Reading the interface of a dihydrofolate reductase minibinder

The starting design is a 65-residue, three-helix minibinder against bacterial dihydrofolate reductase.

Target sequence: MHGRVFIAVSLDGFIARKDGSLDWLPGSDGASDQPAEDFGYQQFMDGIDVLVMGRHTFETVLSFGTWPYGDKRVIVLSSQLISLPDDLPVSVEVRNSSPTQLFRDLASEDLHNAYIDGGITIQRFLAAGLIDELIITRIPTLIGEGLPLFGALAQDIPLQHRETRTFENGFVQSRYAVQSAVSSD

Starting binder: MKKKLSPKERKEEIKKLKKILEKYIKNHSLELFFPLIHILAEFEKYFTKKEIKKAFEEVKKELNQ

The predicted pose of the binder on its target:
């Protein structure tokens, strides 16, 4: 199993906020200015066998009002019972599992690539050594506070840079491979 | 490659677009950004980027009231 991250973030490291200006969110302006530009998202999704997210991220996706993942397999990690709306695909399920145990189970099902989404869930999978790739799109805005993409680490996680792309709307996307703390030079 | 819609169908599709944009904006979350881009590509079959941008600005204005 390989954990992969594809996420947008403010320049100062936040993926969401509770209150404040509505202007910080990129929207139709980016899509309007660059036809068919999806920042490589479809290509990334084509390589994904399963999405993994926490309860908070799942509730945020549901509040969108349109399910954006089609028939892709989605696992919601929660220690609490969650009622799934009746109109979701049958490929959406809830599990109470550790990151490590989930990846053992998915590997036994011959799955290879997991899209790990949500700040807390990404942090848990990073701490467990289960993230292999980070694709980070920085938007050109400082918001000062909010829900951080990354949190505290027990030790540093070295990265290898693979690619950086720049876009006309001021987005900068970088792809990193994650190295283990004990990897040889 | 714009597809033609009847005037009634066009009004219904604009209403759908605005509801999606409202939910995206109200979440204050970048977690929906890439899914939004894919959803907007479906509306670009019927609407110009200028029309989609106008709908986005209208929703932002309504939410600031």
């Amino acid at each position: 199993m390989h954990g992969r991250v594809f996420i947008a973030v403010s320049l100062d490291g936040f993926i969401a906020r509770k209150d404040g200006s509505l202007d910080w969110l990129p929207g139709s302006d980016g899509a309007s200015d660059q036809p068919a530009e999806d920042f490589g998202y479809q290509q990334f999704m084509d390589g994904i066998d399963v999405l993994v997210m926490g309860r908070h991220t799942f509730e945020t996706v549901l509040s969108f009002g349109t399910w954006p993942y089609g028939d892709k397999r989605v696992i919601v990690l929660s220690s609490q019972l969650i009622s799934l709306p009746d109109d979701l695909p049958v490929s959406v399920e809830v599990r109470n599992s550790s990151p490590t145990q989930l990846f053992r189970d998915l590997a036994s099902e011959d799955l290879h690539n997991a899209y790990i989404d949500g700040g807390i869930t990404i942090q848990r999978f990073l701490a467990a050594g289960l993230i292999d790739e980070l694709i980070i799109t920085r938007i050109p805005t400082l918001i000062g506070e909010g829900l951080p993409l990354f949190g505290a680490l027990a030790q540093d996680i070295p990265l290898q840079h693979r690619e950086t792309r720049t876009f006309e709307n001021g987005f900068v996307q970088s792809r990193y491979a994650v190295q283990s703390a004990v990897s040889s030079d | 490659m714009k597809k033609k819609l009847s005037p009634k169908e066009r009004k219904e599709e604009i209403k759908k677009l605005k509801k999606i944009l409202e939910k995206y904006i109200k979440n204050h979350s970048l977690e929906l950004f890439f899914p939004l881009i894919h959803i907007l590509a479906e509306f670009e079959k019927y609407f110009t980027k200028k029309e989609i941008k106008k709908a986005f600005e209208e929703v932002k204005k309504e939410l600031n009231q």

The binder's first helix lies against target S63 and F64. The following loop sets binder L30 among target A8, V9, I15 and W24, and the second helix presents binder F33 and F34 to a patch including target F6, F39 and F171. All structures and binding effects here are computed predictions, not measurements. Mutations are in the binder, and each mutant is compared with the reference, the best design up to that point.

Does F33Y sacrifice binding strength? Yes, predicted strength drops. In the second helix, phenylalanine touches target P26, F39 and F171, whereas tyrosine touches A8 and F171. Its hydroxyl may fit awkwardly in this pose. The reference stands.

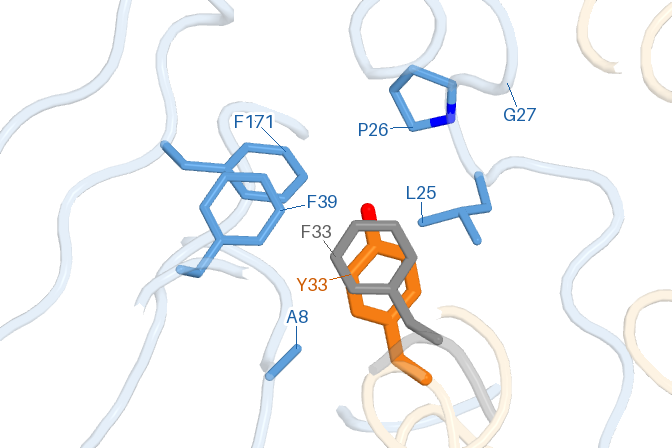
F33Y near target A8, F39 and F171, with the old side chain gray, the new one orange and target residues blue. Only one of the repeated predictions is pictured each time, with dashes for its possible hydrogen bonds; the discussion ignores those that don't recur across predictions.

Would you estimate that F33S/L36Y strengthens, weakens or preserves binding? It weakens it greatly, by this estimate, and is dropped. These second-helix positions originally meet target F39, F171 and F64, but the mutant cannot be placed reliably. Losing an aromatic anchor is a plausible cause, though the bulkier residue 36 could contribute.

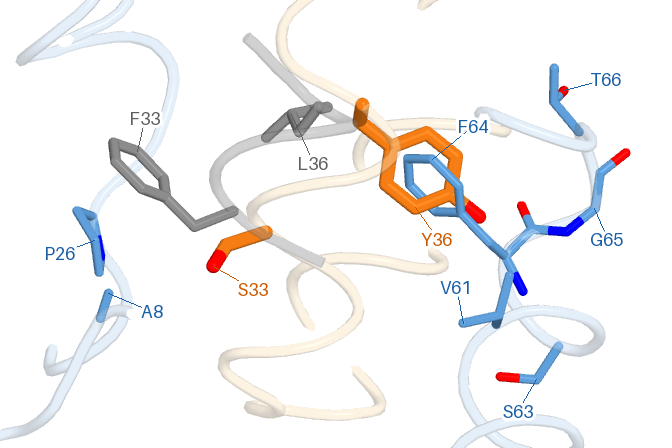
F33S/L36Y overlaid on the earlier pose, near target A8, P26 and F64.

Compared with the reference, does I52N improve binding? No, predicted binding is on a par. The third-helix isoleucine only grazes target S28 and asparagine finds no lasting partner, so little seems at stake. The reference stays.

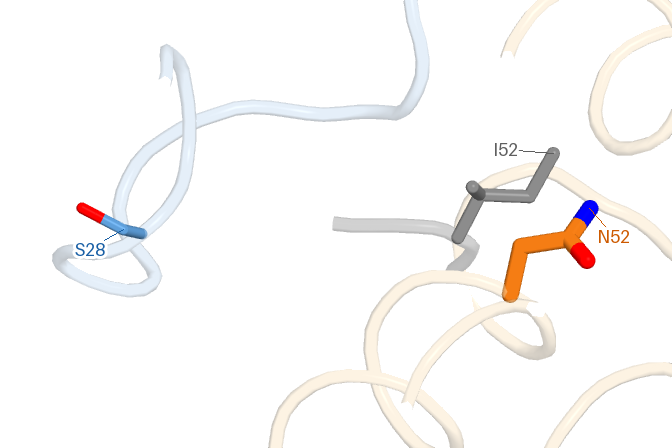
I52N beside target S28.

Is L30Q/I37W/K53R a gain, a loss or neutral? It is a large predicted loss, with no dependable pose, and is discarded. Binder L30 fills a greasy pocket and pairs its backbone with target I15, while I37 meets target D38 and K53 skims target S28. Burying polar glutamine is probably costly, although the three mutations are not separated.

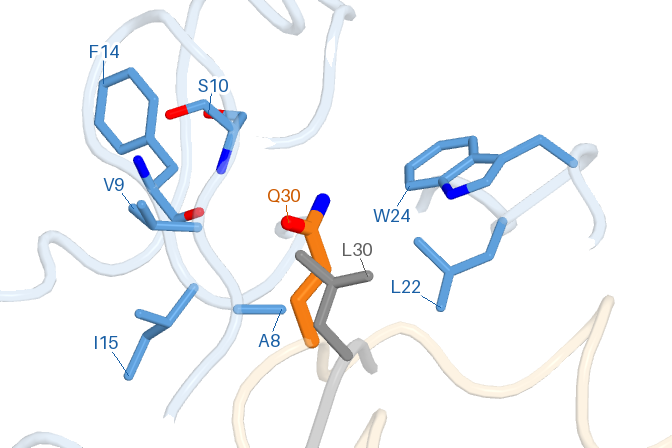
L30Q among target A8, V9, I15 and W24.

In what direction, if any, does K23F move binding? Predicted binding stays put, as does the reference. The first-helix lysine rests against target S63 and F64, and phenylalanine against T60 and F64. An extra ring apparently adds little here.

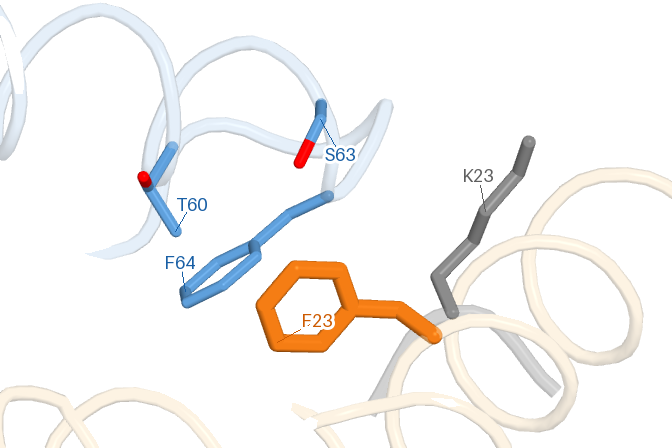
K23F near target T60, S63 and F64.

Does H28G/F56R cost binding strength? No, predicted strength improves, and this becomes the reference. Glycine gives up the loop histidine's contacts with target R17 and D19, and third-helix arginine only brushes target G27. Meanwhile binder Y24 and L30 reach target L22, and binder I25 forms a backbone hydrogen bond to it. Glycine may let the loop settle differently, but neither mutation is tested alone.

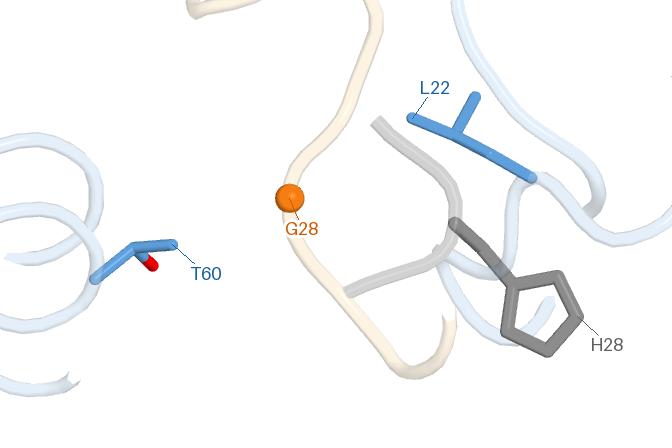
H28G near target L22 and T60, with the earlier binder overlaid on the mutant's pose.

What is your estimate for F34Q/E57Q: stronger, weaker or unchanged? Predicted binding is much weaker, with no trustworthy pose, so the reference holds. Binder F34 sits among target F6, I7, A8 and Y41, while third-helix E57 has no regular partner. An amide may be poorly satisfied in that largely nonpolar space.

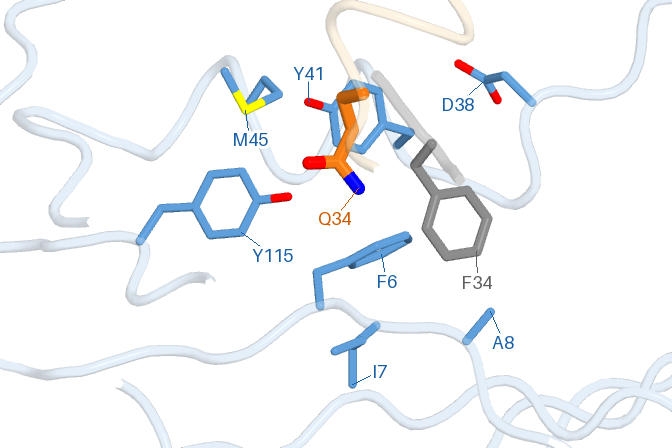
F34Q overlaid on the earlier pose, near target F6, I7 and Y41.

Does K19N/I39L/K49Q bind better than the reference? No, it is predicted to be about level and is not kept. Binder N19 gains hydrogen bonds to the backbone of target S63 and F64, while Q49 loses lysine's bond to target Q34. Leucine at binder position 39 keeps isoleucine's partners, target F64, T66 and P68. The polar changes may cancel or simply matter little.

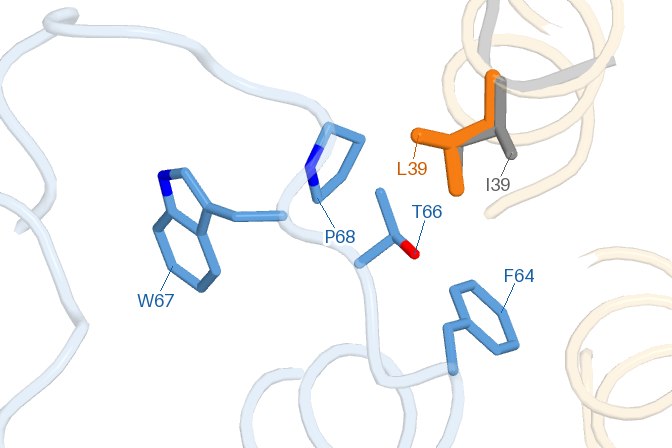
I39L against target F64, T66 and P68.

Would you label Y24F/F33Y/P35V a gain, a loss or neutral? It is neutral in the prediction, leaving the reference in place. Binder F24 retains target L22, L25 and F64. Binder Y33 keeps target A8 and F171 and adds L25, while V35 keeps target P68 and Y69 but loses Y41. The earlier penalty for F33Y thus seems to depend on its surroundings.

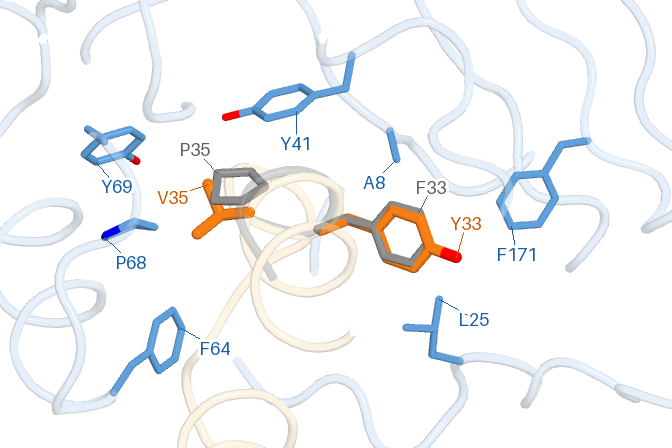
F33Y/P35V near target A8, P68, Y69 and F171.

Which way, if any, does I25L/F34G/I39L move binding? Predicted binding moves upward, and all three mutations carry forward. Binder residue 25 shifts its backbone hydrogen bond from target L22 to S21, and residue 39 keeps its partners. Glycine surrenders most of F34's contacts, yet neighboring binder F33 now also reaches target F6, I7, W24, F39 and T137. Removing one ring may let the other sit deeper, though no mutant isolates this.

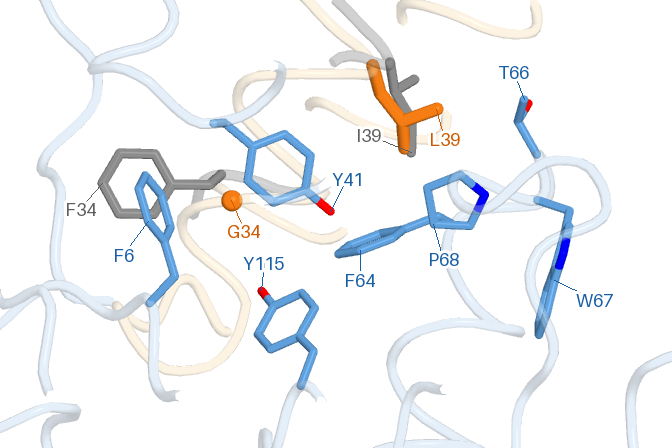
F34G/I39L near target F6, Y41, F64 and P68.

Does K19E/S29D/A41D sacrifice strength? Yes, predicted binding weakens, and the mutant is set aside. Binder residue 19 loses touch with target G65, loop residue 29 loses its backbone hydrogen bond to target W24, and second-helix D41 lands near target D38. Repulsion between those aspartates may share the blame with the disturbed loop.

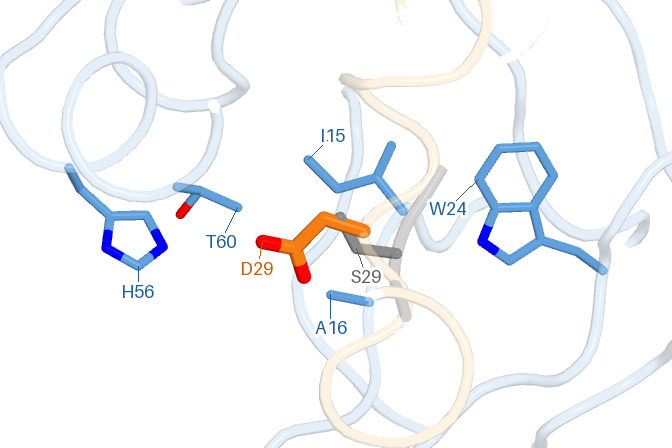
S29D near target I15, A16 and W24.

By your estimate, does L32S/H38Y strengthen, weaken or preserve binding? It preserves predicted binding, and the reference is unchanged. The loop leucine touches target T57, T60, V61 and F64, of which serine keeps only F64. Binder Y38 meets target Y41 and P68 as histidine does. The contacts do not explain why shrinking residue 32 costs so little.

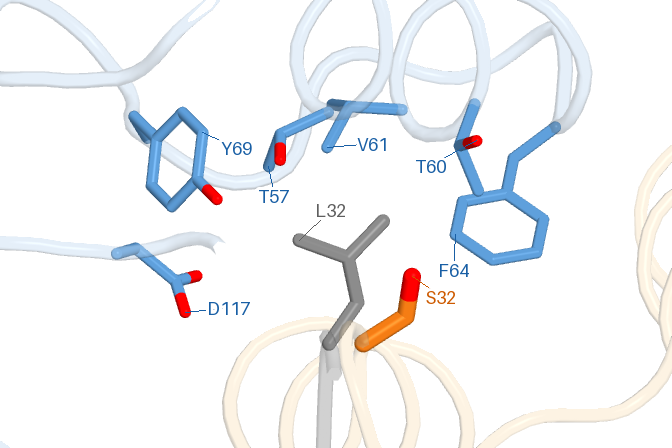
L32S near target T57, T60, V61 and F64.

Against the reference, does G34I/P35M improve binding? No, predicted binding declines sharply, no reliable pose emerges, and the mutant is dropped. Binder G34 leaves room beside target F6 and Y41, and P35 nestles against target P68 and Y69. Branched isoleucine may crowd that space, or replacing proline may alter the start of the second helix.

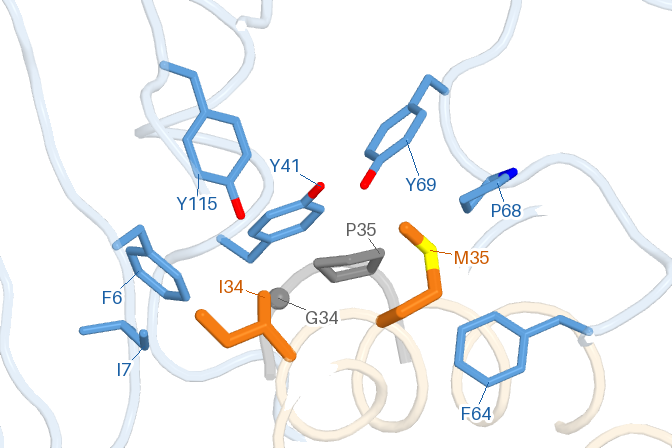
G34I/P35M overlaid on the earlier pose, near target F6, Y41, P68 and Y69.

Is F33L/I37N a gain, a loss or neutral? It is a heavy predicted loss with an uncertain pose, so the reference remains. Binder F33 spans the pocket from target F6 to F171, and I37 lies against target W24, D38 and F39. A smaller residue and a polar one together probably leave this aromatic patch poorly filled.

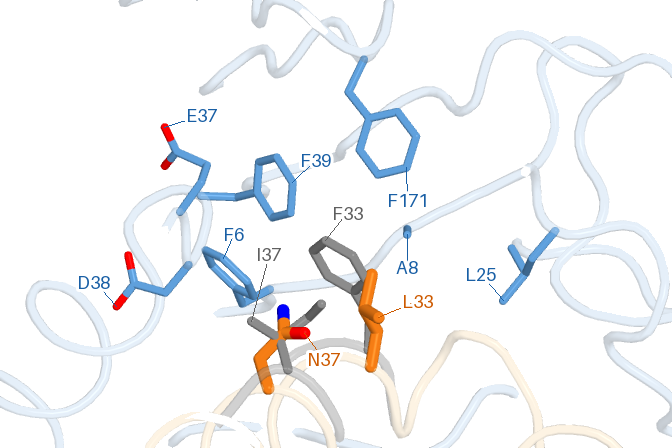
F33L/I37N near target F6, D38, F39 and F171.

In what direction, if any, does K23Q move binding? It moves upward in the prediction, giving a new reference. Glutamine keeps lysine's contacts with target S63 and F64 and adds a hydrogen bond to S63, which neither lysine nor phenylalanine makes. Binder L30 also gains a backbone bond to target A8. This lone mutation suggests that a well-placed amide suits the site.

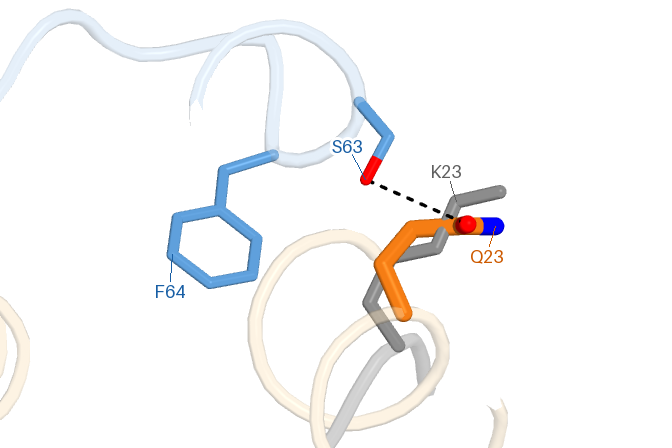
K23Q beside target S63 and F64.

Does Q23H/F33W give up binding strength? Yes, predicted strength falls steeply, and the mutant is not kept. Histidine loses the hydrogen bond to target S63. Tryptophan retains target F6, A8, F39 and F171 but loses W24 and T137, and binder L30 loses its backbone bond to target A8. The larger ring may displace the loop, though either mutation could be responsible.

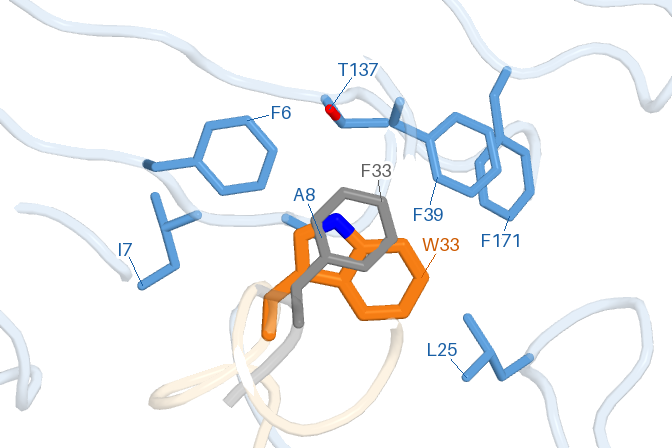
F33W among target F6, A8, F39 and F171.

The best design overall carries K23Q/I25L/H28G/F34G/I39L/F56R. It is predicted to bind far better than the start, with a confidently modelled interface.

Final binder: MKKKLSPKERKEEIKKLKKILEQYLKNGSLELFGPLIHLLAEFEKYFTKKEIKKAREEVKKELNQ

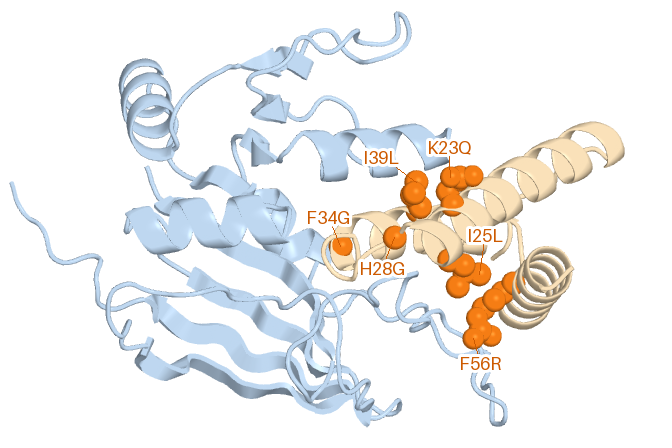
The final complex, with the target pale blue, the binder pale orange and side chains that differ from the start as orange spheres.

The predictions favor a nonpolar core, with binder L30 beside target A8 and I15, bonding to both backbones, F33 between target F6 and F171, and I37 against target F39. They favor glycine at binder positions 28 and 34, although both arrive with other mutations. At the edge, they favor binder Q23 hydrogen bonding to target S63, and accept either leucine or isoleucine at binder position 39 against target P68. Binder positions 32, 38 and 52 appear more forgiving.

Mostly on the evidence of combined mutations, the predictions argue against polar residues at binder positions 30, 34 and 37, refilling position 34 with isoleucine, swapping F33 for something smaller or much larger, and placing an acid near target D38.